User: A tryptophan on a helix of Lsr2, from Actinomycetes, meets both helices of my 87-residue minibinder. What does the surface around it want?

Target: MSDWQREDDSEWLWRISPRDDLLVERLSPRSEVSDFATTEAERDWWLNQLAGYGAQPGDYVVERVPGPLSRAMADDRDRRNRLVDANWARRKAERDARLADEQGKR

Starting binder: MKEELELIIERFLERAKVIISHFLEDIKEIVKHFKNDLKENPENFEEILEDFKEVVKEEIDTFKEEMKNAISKFEFRLKELLKELLS

Expert: That is target W88, in a site that also takes in its W45, W46 and several arginines. Every structure and binding effect discussed here is a computational prediction, not a measurement. Each mutant is compared with the parent, the best design so far. Edited residues are the binder's, and the partners they touch are the target's.

User: V18 touches M73, while K73 forms a salt bridge with D35 and lies against W45 and W46. What does V18F+K73F do?

Expert: It is predicted to boost binding and becomes the parent. F18 covers S70 and M73, and F73 meets E42 and both tryptophans. Aromatic packing probably outweighs the lost salt bridge, though neither edit is isolated.

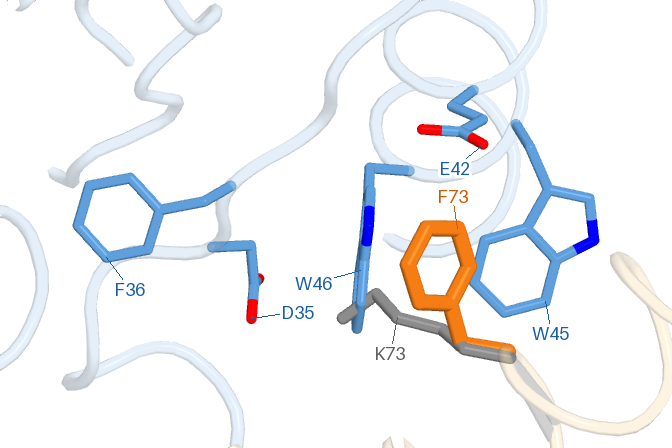
K73F near target D35, E42, W45 and W46, with the old side chain gray, the new one orange and target residues blue. Dashes in these pictures mark polar contacts in a single prediction; a bond that most other predictions lack is treated as absent in the text.

User: E25 rests on target R77, and I48 grazes W88 and R95. How about E25D+I48Q?

Expert: The pair is predicted to be harmful. D25 pairs with target R77, but binder H22 loses a hydrogen bond to that arginine, possibly a poor trade. Q48 remains peripheral.

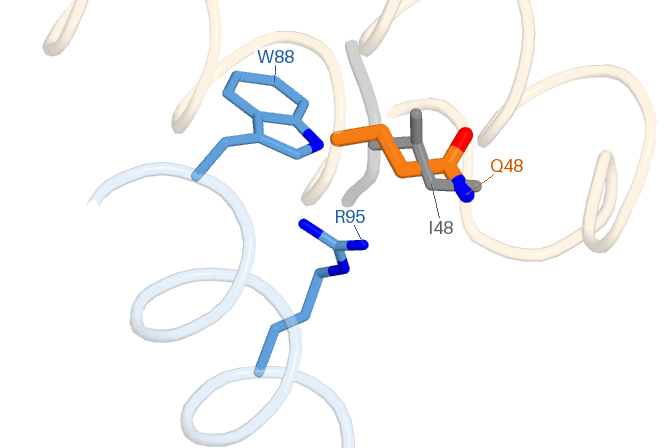
I48Q beside target W88 and R95.

User: Consider R11H+D37Q+N44V+E58L. R11 touches E7; D37 engages W88, K92 and R95; N44 skims L99; E58 bonds to N87 and R91.

Expert: Together they are predicted to diminish binding. H11 makes little contact, V44 meets L99, and L58 shifts to L27 and P29. Q37 hydrogen-bonds to R95, but both acids' salt bridges disappear, a likely cost.

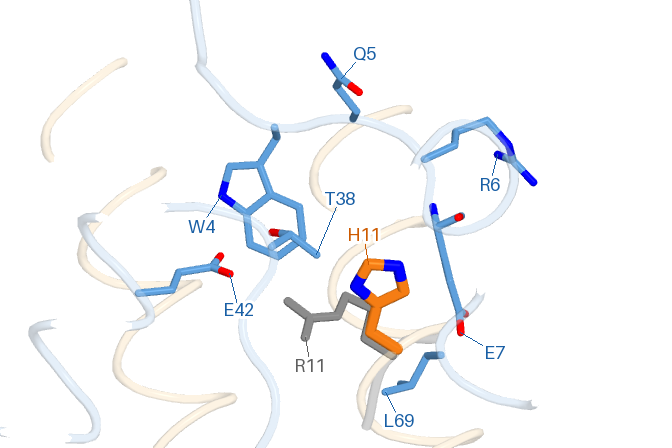
R11H near target W4, E7 and L69.

User: And F52W+F73I? F52 contacts W88, and F73 sits against E42, W45 and W46.

Expert: This is predicted to be very harmful. W52 hardly reaches W88, and I73 keeps the tryptophans but loses E42. Shape seems to matter beyond hydrophobicity at one or both positions.

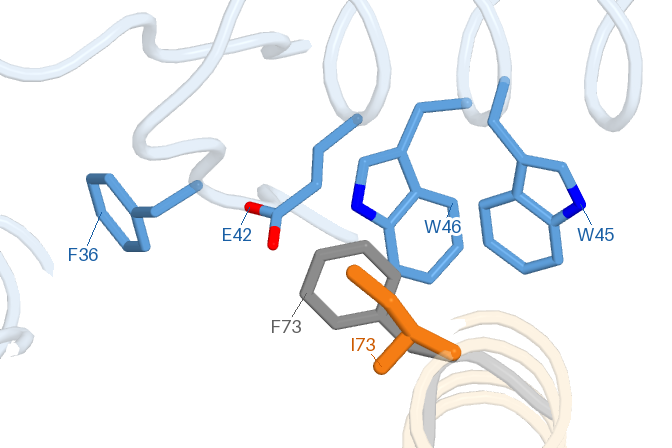
F73I with target E42, W45 and W46.

User: E14 bonds to the S70 backbone, H33 touches D85 and W88, D37 engages W88, K92 and R95, and T62 meets P29. What of E14N+H33Y+D37Q+T62V?

Expert: It is predicted to diminish binding sharply. The binder cannot be placed reliably, so there are no contacts to identify the cause.

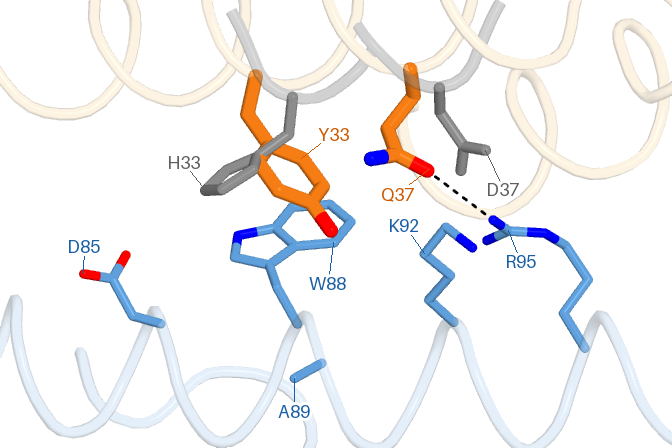
D37Q and H33Y near target D85, W88, K92 and R95.

User: What about H33K+F52Y? Both old residues touch W88, and H33 hydrogen-bonds to D85.

Expert: The mutant is predicted to be harmful. Both keep touching W88 and K33 forms a salt bridge with D85, but binder H22 and D26 lose packing against target R80, which may explain it.

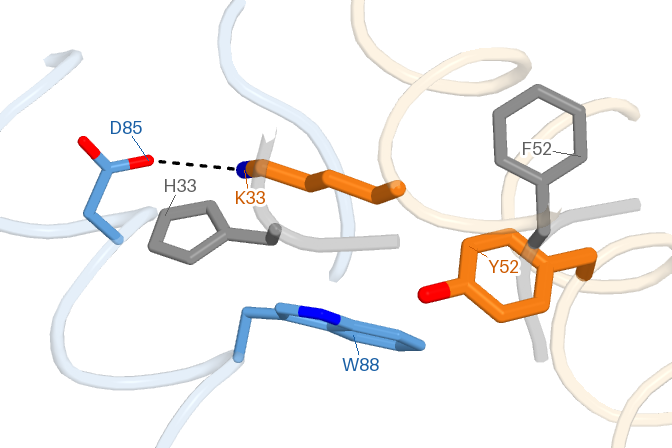
H33K and F52Y beside target D85 and W88.

User: Suppose F18Q+H33V, where F18 covers S70 and M73, and H33 meets D85 and W88?

Expert: These edits are predicted to diminish binding. Q18 retains only M73 and V33 only W88, so reduced packing and the missing D85 hydrogen bond are plausible causes.

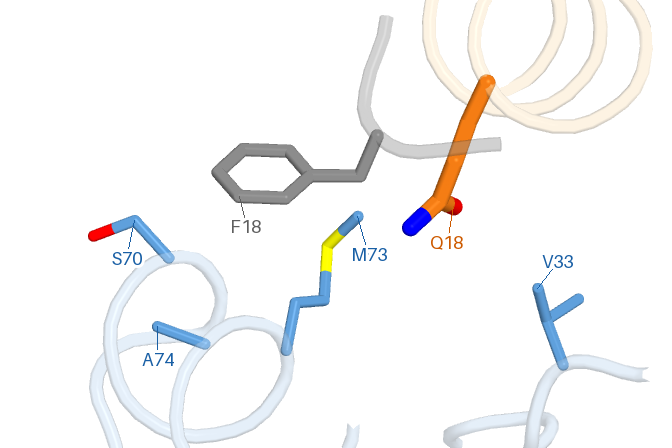
F18Q near target S70 and M73.

User: R15 pairs with D35 and touches W46, while E58 bonds to N87 and R91. How does R15W+E58Y fare?

Expert: It is predicted to be harmless, without a gain, so the parent stays. W15 spreads over D35, F36, W46 and L69, and Y58 finds P29. New packing may offset the lost salt bridges.

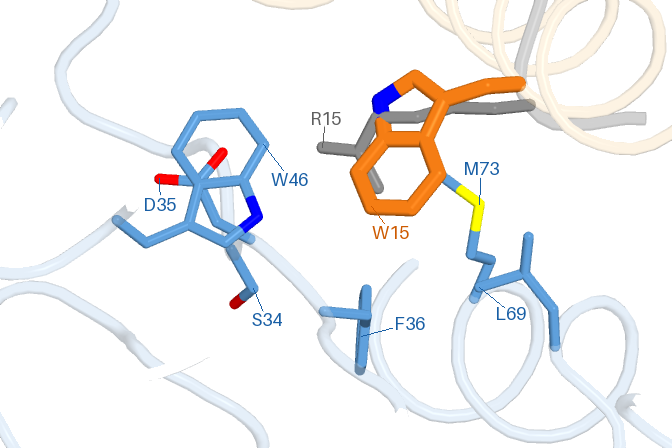
R15W among target D35, F36, W46 and L69.

User: R11 touches E7, and D61 has no stable partner. What comes of R11N+D61E?

Expert: This pair is predicted to be helpful and is carried forward. N11 still touches E7, the longer E61 reaches P29, and binder R15 gains a salt bridge with E7. Either new contact could contribute.

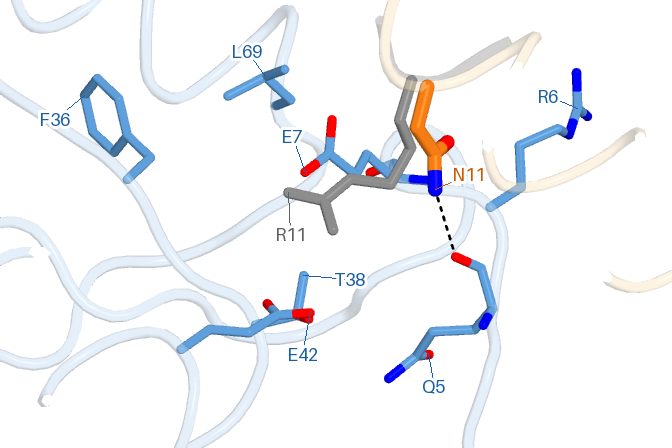
R11N near target R6, E7 and T38.

User: Take N11R+F18K+D37E+F73K. N11 meets E7; F18, S70 and M73; D37, K92 and R95; and F73, E42, W45 and W46.

Expert: The combination is predicted to be severely harmful, and no trustworthy bound arrangement emerges. Replacing two packed rings with charged lysines is a reasonable suspect, though unproven.

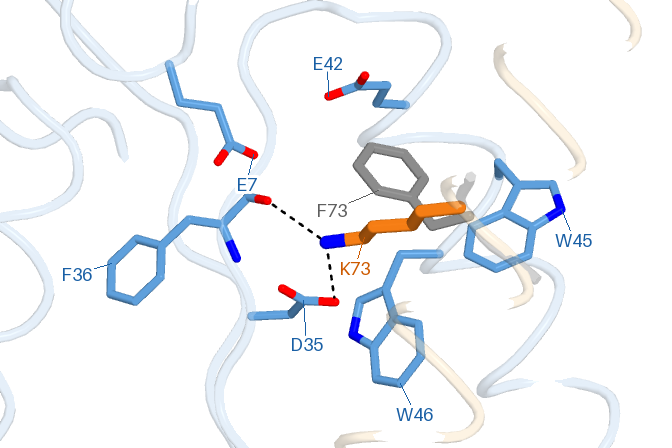
F73K with target D35, E42, W45 and W46.

User: And F18Y+H33N+T62I+R77L? F18 covers S70 and M73, H33 meets D85 and W88, T62 touches E32 and bonds to the P29 backbone, and binder R77 pairs with E7 and E42.

Expert: That set is predicted to diminish binding. Y18 bonds to the S34 backbone and N33 keeps both partners. However, I62 merely touches P29, and L77 trades its salt bridges for contact with W4. Those polar losses probably count against it.

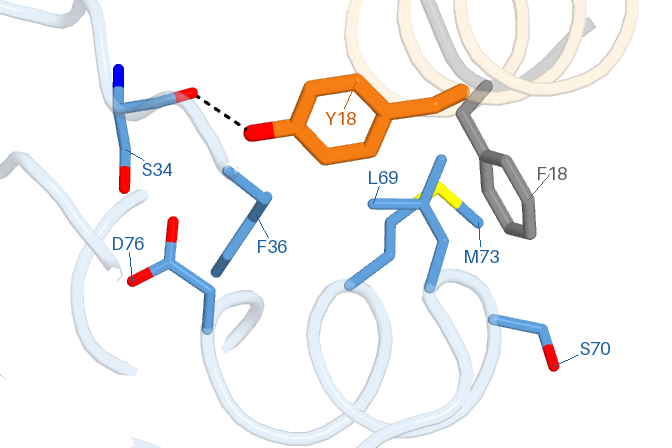
F18Y near target S34, F36, S70 and M73.

User: H22 engages target R77 and R80, and E29 lies by V84 and D85. E65 and N69 both bond to Y53, touching P29 and W46 respectively. What does H22N+E29Q+E65D+N69M do?

Expert: It is predicted to boost binding, making it the new parent. N22 keeps both arginines, Q29 hydrogen-bonds to target R77, D85 and the N81 backbone, and D65 adds a salt bridge with R30. M69 nestles among R30, W45, W46 and Q49. Relief of repulsion near D85, charge pairing and fuller packing may all contribute.

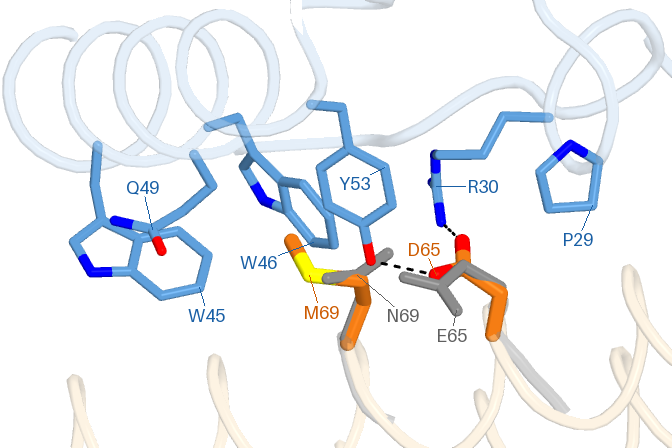
N69M and E65D among target R30, W45, W46, Q49 and Y53.

User: How about N22S+R77K? N22 contacts target R77 and R80, while binder R77 engages W4, E7, T38 and E42.

Expert: Predicted binding hardly moves, and the parent stands. S22 keeps a backbone hydrogen bond with target R77, and K77 retains W4 and the E42 salt bridge, which may suffice.

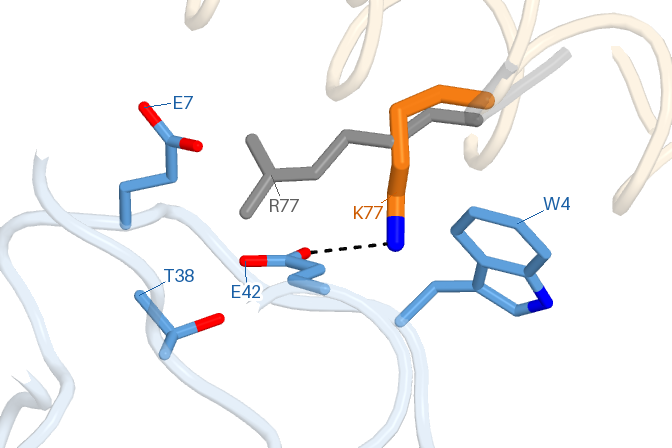
R77K near target W4, E7, T38 and E42.

User: T62 bonds to the P29 backbone and touches E32, and F76 lies on E42 and W45. What about T62V+F76V?

Expert: This is predicted to diminish binding greatly. V62 lacks the hydroxyl for that bond, V76 keeps only W45, and binder D65 loses its R30 salt bridge. Either edit could be responsible.

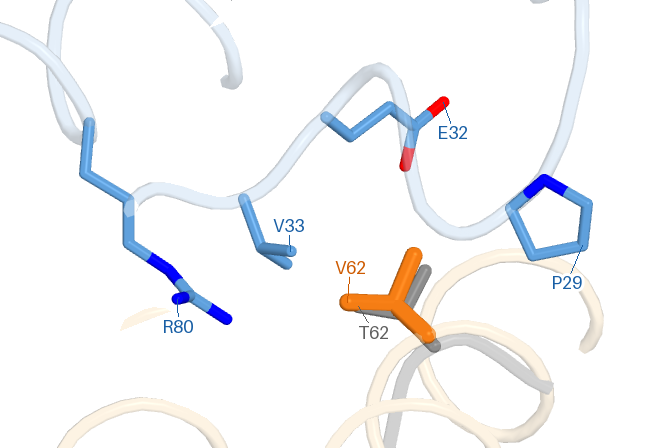
T62V beside target P29, E32, V33 and R80.

User: H33 meets D85 and W88, and F52 now just brushes W88. And H33M+F52V?

Expert: The pair is predicted to be harmless but is not adopted. M33 lies against V84, D85 and W88, and V52 contacts W88, perhaps compensating for the lost D85 hydrogen bond.

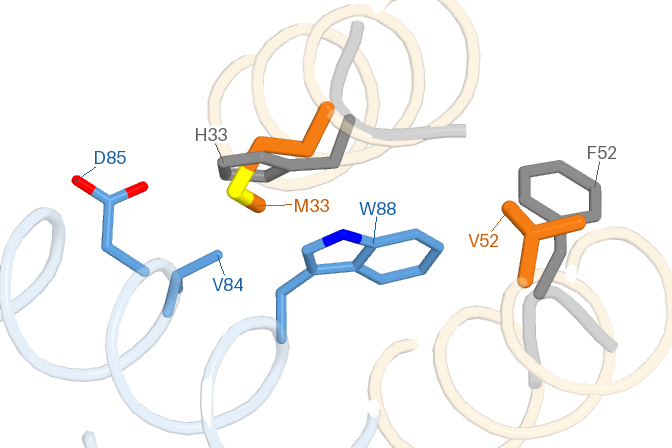
H33M and F52V with target V84, D85 and W88.

User: What happens with F18L+N44H, given F18 on S70 and M73, and loop residue N44 on L99?

Expert: Binding is predicted to stay about level, so the parent remains. H44 keeps L99, and L18 covers L69, S70 and M73, suggesting that position 18 need not be aromatic.

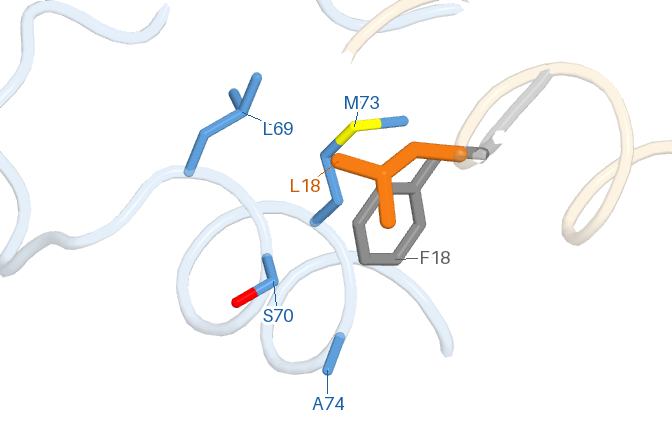
F18L near target L69, S70 and M73.

User: T62 contacts P29 and E32, and D65 engages P29, R30 and Y53. What of T62E+D65E?

Expert: These edits are predicted to be harmful. E62 bonds to the E32 backbone but brings like charges together, while E65 loses R30. Both changes plausibly hurt.

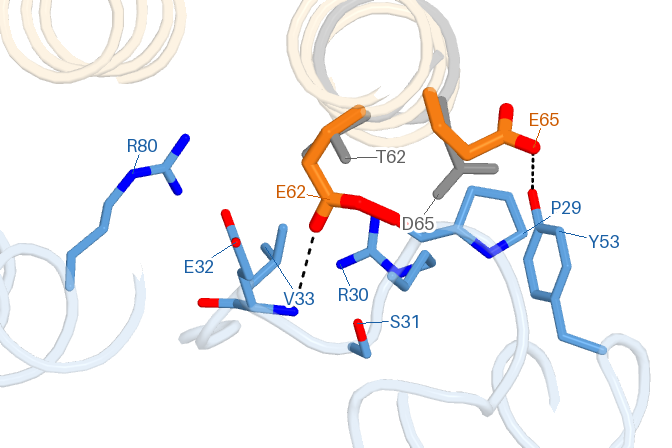
T62E and D65E among target P29, R30, E32 and Y53.

User: And E61N+D65K? E61 now only skims P29, while D65 holds P29, R30 and Y53.

Expert: The mutant is predicted to diminish binding. N61 has no lasting partner, and K65 scarcely reaches R30, probably because two positive charges repel.

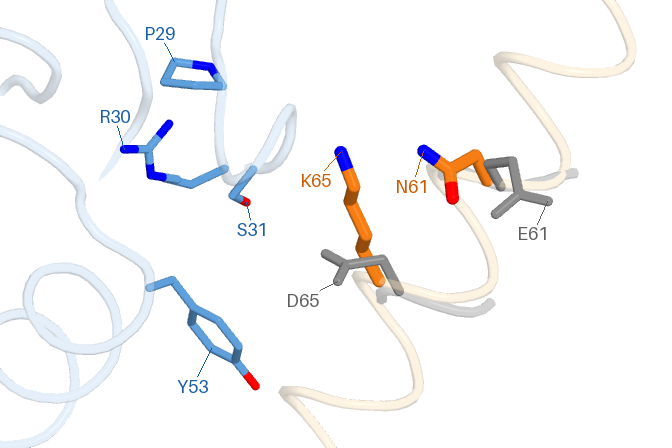
D65K and E61N near target P29, R30 and Y53.

User: I8 touches W4, and E25 grazes target R77. How does I8E+E25F fare?

Expert: It is predicted to be harmless, leaving the parent in place. E8 lets go of W4 while F25 settles against target R77, so loss and gain may cancel.

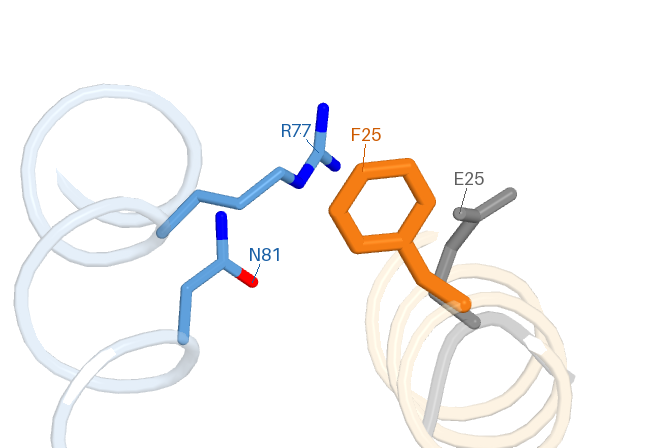
E25F beside target R77 and N81.

User: Which design comes out best overall?

Expert: The one carrying R11N+V18F+H22N+E29Q+D61E+E65D+N69M+K73F. It has a confidently modelled interface and is predicted to bind far better than the start.

Final binder: MKEELELIIENFLERAKFIISNFLEDIKQIVKHFKNDLKENPENFEEILEDFKEVVKEEIETFKDEMKMAISFFEFRLKELLKELLS

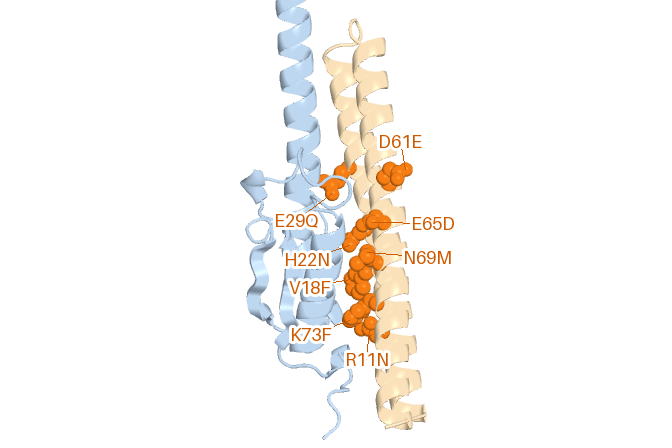
The whole final complex, with the target pale blue, the binder pale orange and side chains that differ from the start as orange spheres.

User: So what does this target want from a binder?

Expert: The predictions favor hydrophobic packing bordered by matched polar groups, although grouped edits leave individual roles uncertain. On the binder, that means phenylalanine or leucine at 18 against target M73, and M69, F73 and F76 over the patch around target W45 and W46.

They also favor binder acids facing target arginines: D26 at R77 and R80, D37 and D51 at R95, E58 at R91, and the short D65 at R30. Neutral Q29 suits target D85, the T62 hydroxyl suits the target's P29 backbone, and a positive charge at binder position 77 suits target E42. Beside target W88, histidine or methionine appears acceptable at 33.

The changes to avoid are those seen in mutants with weaker predicted binding: glutamine or lysine at 18, smaller aliphatic side chains at 73 or 76, glutamine at 37, lysine at 65, and valine, isoleucine or glutamate in place of T62.